This target is a DUF7793 domain-containing protein from the bacterium Saprospira, and the sequence shown may be only one domain of it. The binder is a small protein of 87 residues, built mostly from helices.

Target sequence: MEKQNYIKTPIAKAWPIAPGIIRVVYDEVITNPDDVHAHIDQLRQTFGEGLWLLSDLRQMKKTNQEVRSALSSGKIVAVGAAVIMGNGLSKIIGNLFLKFSKPKITTRIFTDEEKAIEWLKEQVVK

Starting binder sequence: QELEEAFEEAREDIEELEDDEENEQVKKAVRTLIEALKDKMKQGGPSAEDFLKELEEVQKNSGPPVSEQLSQIVALAYLLMAFAVNQ

Structure prediction before any mutation:
Amino acid sequence: MEKQNYIKTPIAKAWPIAPGIIRVVYDEVITNPDDVHAHIDQLRQTFGEGLWLLSDLRQMKKTNQEVRSALSSGKIVAVGAAVIMGNGLSKIIGNLFLKFSKPKITTRIFTDEEKAIEWLKEQVVK
Amino acid sequence: QELEEAFEEAREDIEELEDDEENEQVKKAVRTLIEALKDKMKQGGPSAEDFLKELEEVQKNSGPPVSEQLSQIVALAYLLMAFAVNQ
């Protein structure tokens, strides 16, 4: 069993996979906004700021608008993110929504985990 | 309009996806979403908020397993909205 700077936040498991890159695997059910605030604080306290996130949404089955509100009010600790979706259909709709949302951090959507990691490593080195 | 072109490209891309019996009901829900958004464009065009409301409505009106599969898309939308308003 390998040792990692692994943490379990109220909504996710997170650990470093390379310098400057933190993998975040979200839980199946995320509905409590206080848990979202705690998660953001725990990531910052553990890993610092200026991070690139590998955000894995493939287990997600339920969320709500309070979580949306908490995410919008939280302090962003990342400068970029790769988001892993479970299938091509989700990626297509996610890319469509990207055209409306205008994220301020560099964001890209993947279904292939290895490609997401490769992209993140290119971003961090540059 | 560029948004109309984007919806048509997404619809075409969805139809080019490999058909999968487990995904067919989710595809139907997504087609419903795209048509609802196109109808809103005739009335002045959808905002990101309008898109998200339509997505949430489709999810709400779907039973499992479709509503669960749509949750990844909803969660992504929440993250993207958060990235757009902070900073």

The site on the target centers on a helix with a greasy face: L89, I92, I93, L96, F97 and F100. Beside it lie a second helix, carrying Q65, R68 and L71, and a loop that includes L57, M60 and the positively charged K61 and K62. Strand residues such as V83, M85 and I109 add more hydrophobic surface, and K102, P103 and K104 form another edge. The binder's first two helices lie along the greasy helix, while its fourth helix reaches from that helix to the loops and strands.

All structures here are modelled, and whether each change helps or hurts binding is a computed prediction that no experiment has confirmed. Each candidate is built on the running best, which is at first the starting binder.

## A77L on helix 4

A77 sits on the binder's helix 4, facing the target's greasy helix. What happens when this small residue becomes the larger leucine?

A large predicted loss follows, and the running best stays as it is. A77 rests against the target's F97, and L77 still does, so the direct contact is not what disappears. Instead the whole pose shifts, and binder E49 loses its salt bridge with the target's R68. A likely reason is that leucine's extra bulk does not fit the space that alanine occupies.

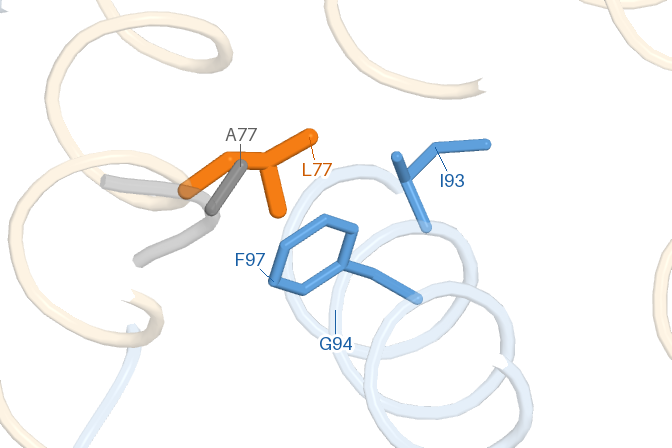
Close-up of A77L, with the old side chain in gray, the new one in orange, and the target's I93, G94 and F97 in blue. Dashes in these pictures mark polar contacts in a single prediction; the text follows the consensus of the predictions, so the two can differ.

## E68R on helix 4

E68 lies near the start of helix 4, beside the target's loop. Does reversing its charge, from glutamate to arginine, suit this spot?

The substitution is predicted to be strongly damaging, so it is not kept. E68 contacts the target's K61, whereas R68 of the binder finds no steady partner. The old pairing sets negative against positive; the new one would set positive against positive, and that repulsion probably contributes. Farther away, binder E49 also loses its salt bridge with the target's R68.

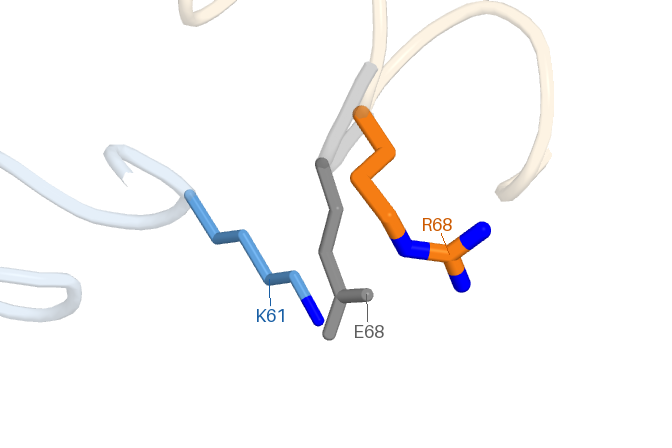
Close-up of E68R beside the target's K61.

## F83Q on helix 4

F83 is a large aromatic residue near the end of helix 4. Can the polar glutamine take its place?

This candidate ranks far lower than the running best, which remains unchanged. F83 nestles among the target's I76, A81, P103 and I105, and its backbone hydrogen-bonds with the backbone of K104. Q83 keeps only I76 and I105, and the backbone bond is gone. Glutamine's polarity is probably a poor match for such a hydrophobic pocket.

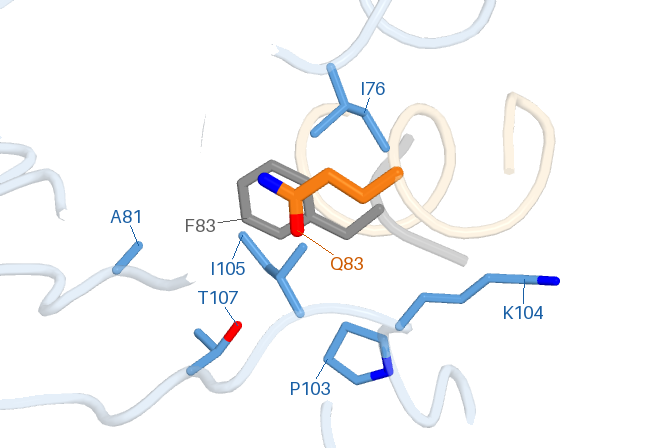
Close-up of F83Q with the target's I76, A81, P103, K104, I105 and T107.

## P46V before helix 3

P46 is in the loop leading into helix 3. How does valine compare with proline here?

Predicted binding is improved, and P46V is carried forward into the running best. The contacts offer little explanation: both residues touch the target's F100, and the only other listed change is that binder L80 loses its contact with P103. Valine does at least keep a hydrophobic side chain against the aromatic ring.

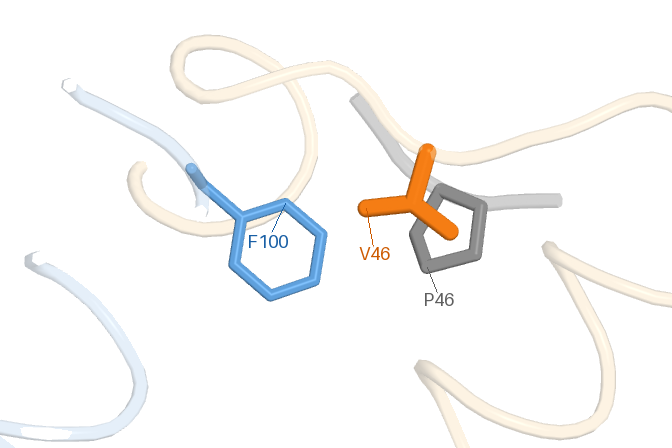
Close-up of P46V next to the target's F100.

## L33W on helix 2 with L80G on helix 4

Two substitutions arrive together: L33 on helix 2 becomes tryptophan, and L80 on helix 4 becomes glycine. Do they add up to a better binder?

Together they bring a large predicted loss, and neither is kept. W33 gains contact with the target's I93 and L96, which L33 hardly reaches. G80, however, gives up the contacts L80 makes with F97, L98 and T107, and the pose shifts. Removing a hydrophobic side chain probably costs something, but this pairing cannot show how much of the loss belongs to either change.

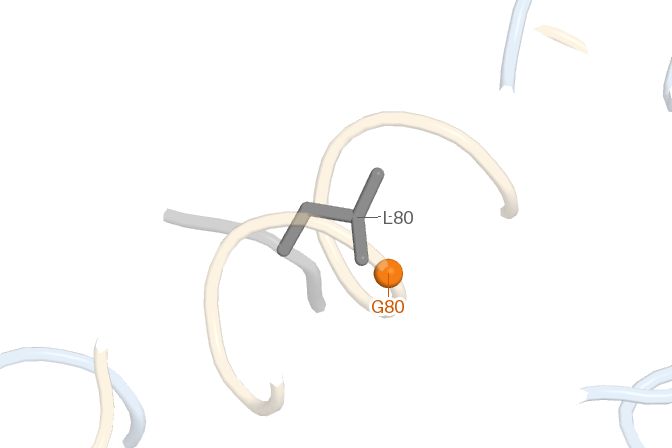
Close-up of L80G, with the old binder laid onto the new pose and no target residue close enough to be drawn.

## A48F with L52E on helix 3

Both changes fall on helix 3: A48 becomes the bulky phenylalanine, and L52 becomes the negatively charged glutamate. With the target's R68 nearby, is this an upgrade?

It is predicted to be damaging, by a wide margin, and the running best stands. A48 contacts F97 and F100; F48 touches R68 and F97 instead. L52 lies against R68, yet E52 scarcely meets it, despite the opposite charges. Binder E49 also loses its salt bridge with R68. Crowding by phenylalanine is one possible cause, but the two effects cannot be separated.

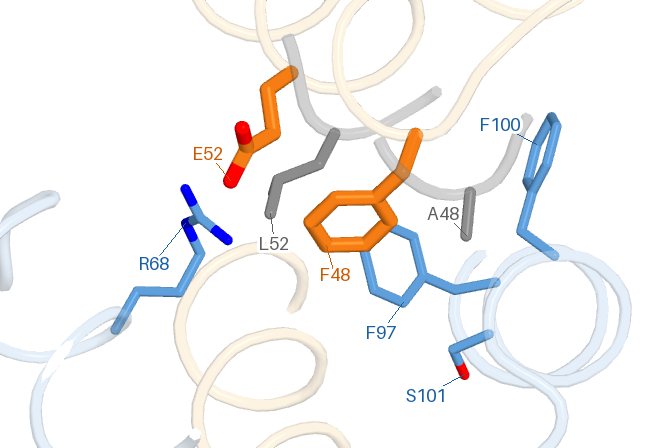
Close-up of A48F and L52E with the target's R68, F97, F100 and S101.

## A77L once more

The running best now carries P46V. Does A77L fare differently in this new background?

The answer is again a large predicted loss, and alanine stays. As before, L77 keeps the contact with the target's F97. Elsewhere, binder I14 and L17 lose contact with L89, and A48 loses F100. The repeat fits the earlier inference that leucine is too bulky here, although the contact at position 77 itself does not reveal the problem.

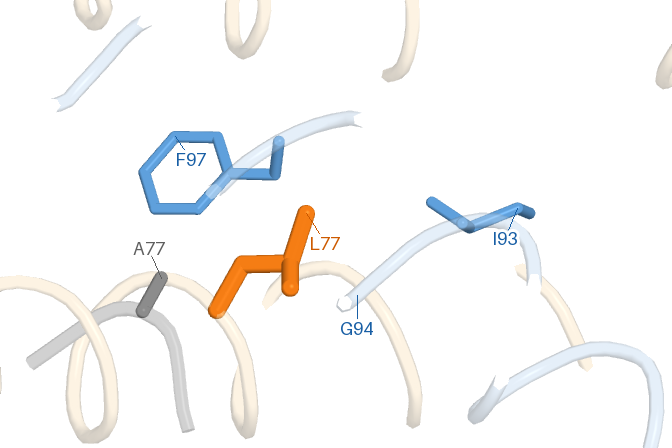
Close-up of A77L in the updated binder, with the target's I93, G94 and F97.

## V30L on helix 2 with P64E in a loop

V30 faces the target's greasy helix from helix 2, while P64 sits in a loop with no steady target contact. What if they become leucine and glutamate?

The pair earns a predicted gain, and both substitutions join the running best. L30 keeps V30's contacts with the target's L89 and I93, and E64 still has no steady partner. Nearby, binder K27 now meets L89, and A48 meets S101. Leucine's slightly larger hydrophobic side chain may suit this greasy surface, but the gain belongs to the pair, since neither change is tested alone.

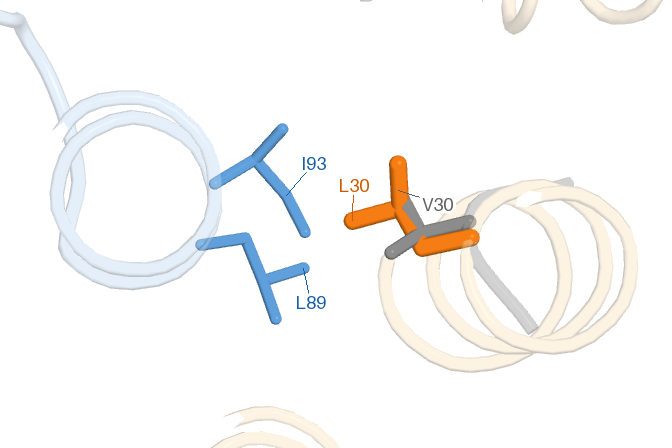
Close-up of V30L with the target's L89 and I93.

## S71D on helix 4

S71 faces the target's lysine-bearing loop. Would a negative charge be welcome at this position?

Surprisingly, perhaps, predicted binding is greatly reduced, and serine remains. S71 contacts M60 and K61 and hydrogen-bonds to the backbone of K61. D71 moves to K62 and T63, with hydrogen bonds to T63 and a salt bridge to R68. Those additions come alongside losses: binder E49 gives up its own salt bridge with R68, and E68 loses K61. The new polar contacts probably do not repay the disturbance.

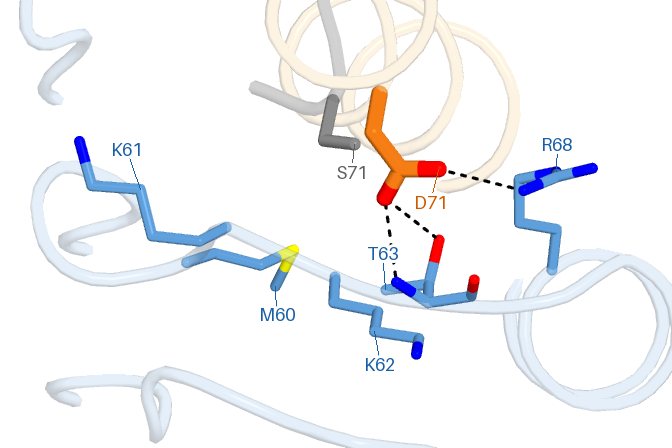
Close-up of S71D with the target's M60, K61, K62, T63 and R68.

## A10S on helix 1

A10 is a small residue on helix 1, close to the target's greasy helix. Does adding a hydroxyl group matter?

Hardly: predicted binding is essentially unchanged, and with no gain to claim, the substitution is not carried forward. A10 contacts L96, while S10 only grazes I92 and L96. Binder A48 also loses its contact with S101. Serine is nearly as small as alanine, which may be why the change is tolerated.

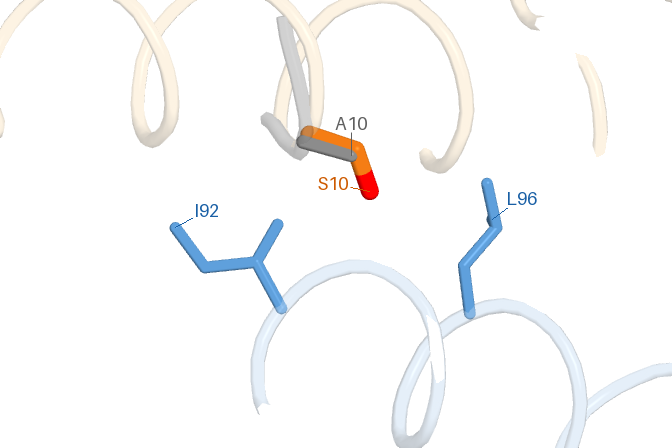
Close-up of A10S with the target's I92 and L96.

## S71Q on helix 4

Position 71 returns, this time with a longer side chain that is polar but uncharged. Is glutamine a better partner for the loop?

The candidate ranks far lower, so serine keeps its place. Q71 trades the contacts with the target's M60 and K61, and the hydrogen bond to K61's backbone, for one to the backbone of T63. Binder E49 again loses its salt bridge with R68. Both aspartate and glutamine are larger than serine, so size is a plausible common difficulty.

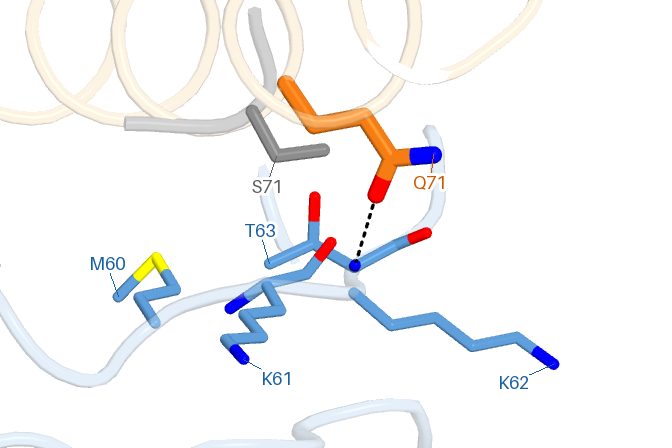
Close-up of S71Q with the target's M60, K61, K62 and T63.

## L33I on helix 2 with A75K on helix 4

Here L33 becomes isoleucine, a modest change, while A75 becomes the long, positively charged lysine. Can the binder absorb both?

Not according to the prediction, which shows a large loss; neither change is kept. L33 barely reaches the target's I93, and I33 has no steady contact. A75 rests on L57 and M60, but K75 trades that for a hydrogen bond to M60's backbone. A charged side chain seems a poor substitute for hydrophobic contact, though the pairing leaves the blame unsettled.

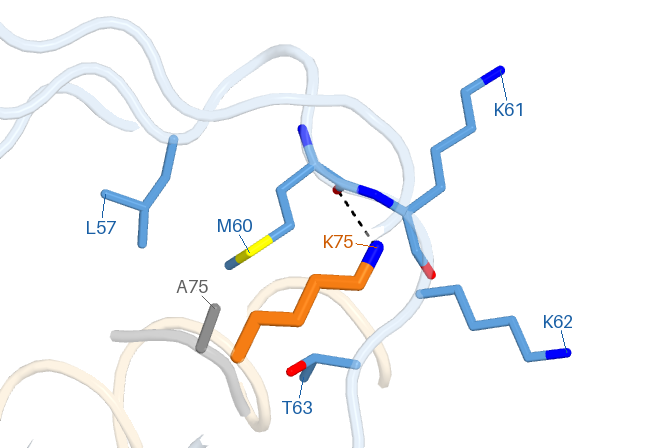
Close-up of A75K with the target's L57, M60, K61, K62 and T63.

## A10D on helix 1 with N86D after helix 4

Two aspartates enter at once, replacing A10 on helix 1 and N86 in the loop after helix 4. What does the model make of them?

It predicts a severe loss and can no longer place the binder reliably, so the running best is untouched. Before the change, A10 contacts the target's L96, and N86 touches I76 and hydrogen-bonds to the backbone of G74. No trustworthy new contacts exist to compare. A charge beside hydrophobic L96 may be unfavorable, but either aspartate could be responsible.

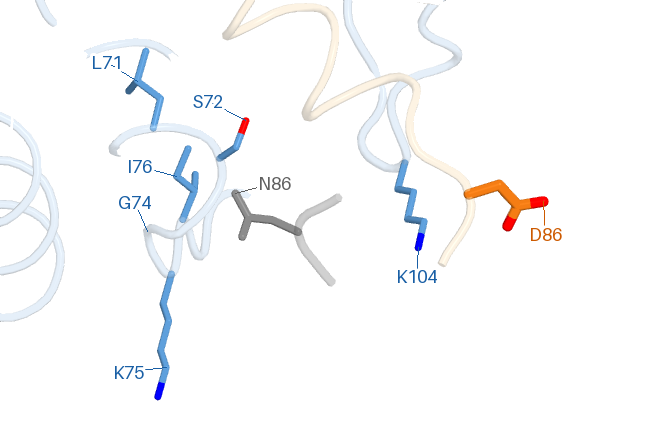
Close-up of N86D, with the variant laid onto the earlier design's pose and the target's L71, S72, G74, K75, I76 and K104 drawn.

## A84L on helix 4

A84 brushes past the target's S101, K102, P103 and K104. Is there room for leucine?

The change is predicted to be highly damaging, and alanine stays. L84 itself still only skims S101, K102 and P103. The clearer difference is next door: binder F83 loses its contact with P103 and its backbone hydrogen bond with K104. Leucine's added bulk probably disturbs this edge of the interface.

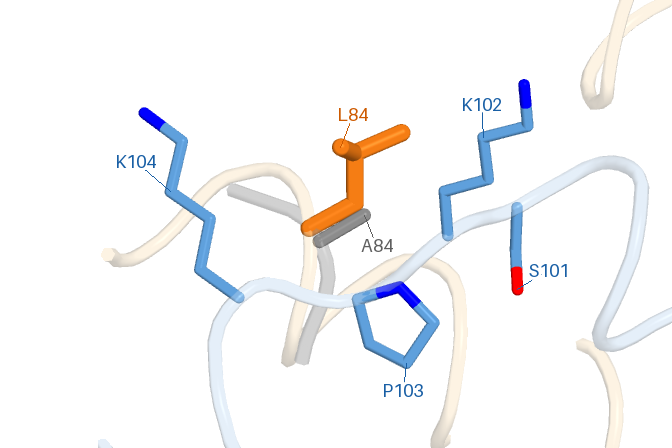
Close-up of A84L with the target's S101, K102, P103 and K104.

## F7I on helix 1

F7 points from helix 1 toward the far end of the target's greasy helix. What follows when its aromatic ring gives way to isoleucine?

A predicted gain, and F7I enters the running best. I7 touches the same target residues as F7, L96 and F100, so the contacts do not account for the improvement. They do show that a smaller, non-aromatic side chain can still cover this hydrophobic patch.

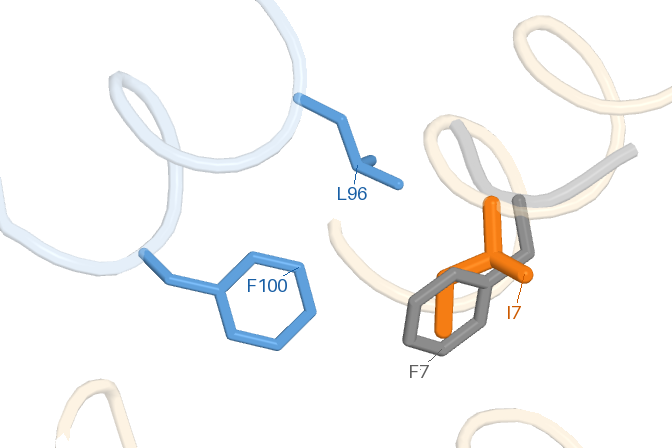
Close-up of F7I with the target's L96 and F100.

## A84S on helix 4

Position 84 comes up again, now with serine. Does a small polar residue behave differently from leucine?

It does: this substitution is predicted to be tolerated, leaving binding about the same, and it is not carried forward. S84 gains a hydrogen bond to the backbone of the target's S101, while binder N23 loses contact with L89. Serine's small size fits the idea that bulk is the trouble at this position.

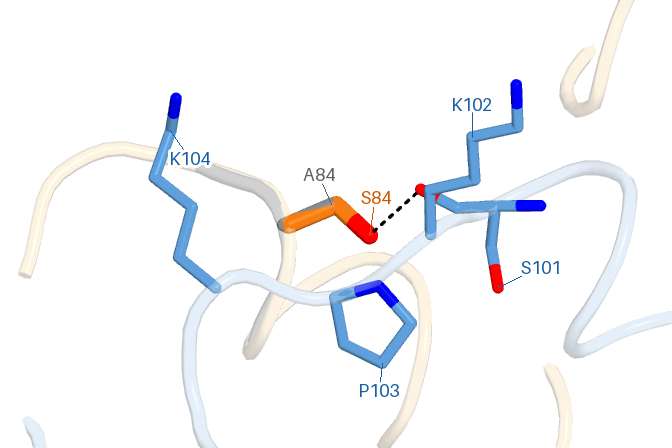
Close-up of A84S with the target's S101, K102, P103 and K104.

## M81K on helix 4

M81 is a flexible hydrophobic residue facing the target's F97. Could lysine serve as well?

It ranks lower, a plain loss though not among the largest, and methionine stays. K81 leaves F97 and settles near S72. Around it, binder E49 loses its salt bridge with R68, while E56 gains one but gives up its hydrogen bond to Q65. Replacing a hydrophobic contact with a charged side chain is the likeliest cost.

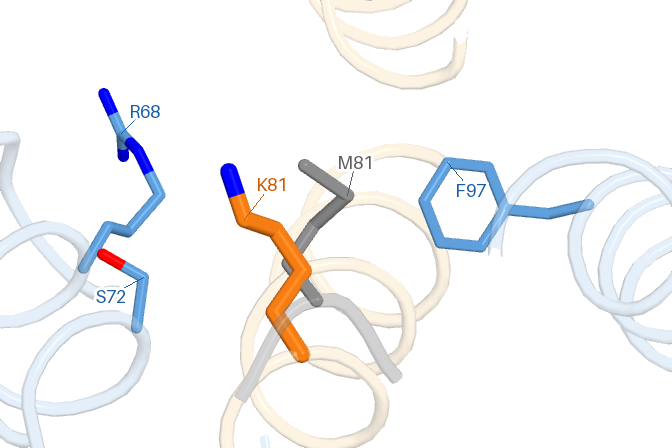
Close-up of M81K with the target's R68, S72 and F97.

## The overall best

The overall best is the running best after F7I. It combines F7I, V30L, P46V and P64E, and it is predicted to bind far better than the starting binder.

Final binder sequence: QELEEAIEEAREDIEELEDDEENEQVKKALRTLIEALKDKMKQGGVSAEDFLKELEEVQKNSGEPVSEQLSQIVALAYLLMAFAVNQ

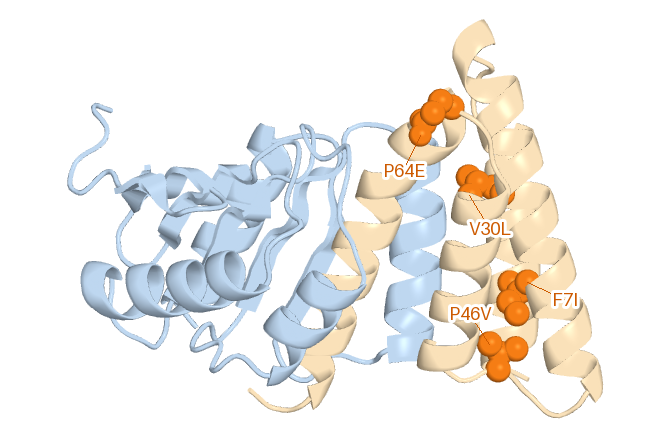
The whole final complex, with the target in pale blue, the binder in pale orange, and the side chains that differ from the start shown as orange spheres.

## What this target wants from a binder

The predictions favor a hydrophobic surface laid along the target's L89, I92, I93, L96, F97 and F100. Binder positions 7, 14, 30, 46 and 51 help supply it. Isoleucine ranks above phenylalanine at 7, and valine above proline at 46. Leucine at 30 is promising, but its gain is shared with P64E.

On helix 4, shape seems to matter as much as greasiness. Position 77 favors alanine over leucine in both backgrounds, and position 84 accepts alanine or serine but not leucine. Position 83 favors phenylalanine over glutamine in its hydrophobic pocket, and 81 favors methionine over lysine. Hydrophobic residues at 75 and 80 look useful, though their replacements are tested only in pairs. On helix 1, position 10 tolerates serine; aspartate there remains unresolved because N86D accompanies it.

Near the target's lysine-bearing loop, polar chemistry needs the right size and charge. Glutamate at 68 suits K61 better than arginine does, and serine at 71 outranks both aspartate and glutamine, even though those form new hydrogen bonds. The salt bridge between binder E49 and the target's R68 is absent from many of the lower-ranked candidates, so it looks worth preserving, although no candidate tests it directly.

What to avoid, then, is bulk at 77 and 84, charge or polarity in place of hydrophobic contact at 81 and 83, and a positive charge facing K61. A new contact is not by itself a reason to expect better binding: what the rest of the interface gives up counts too.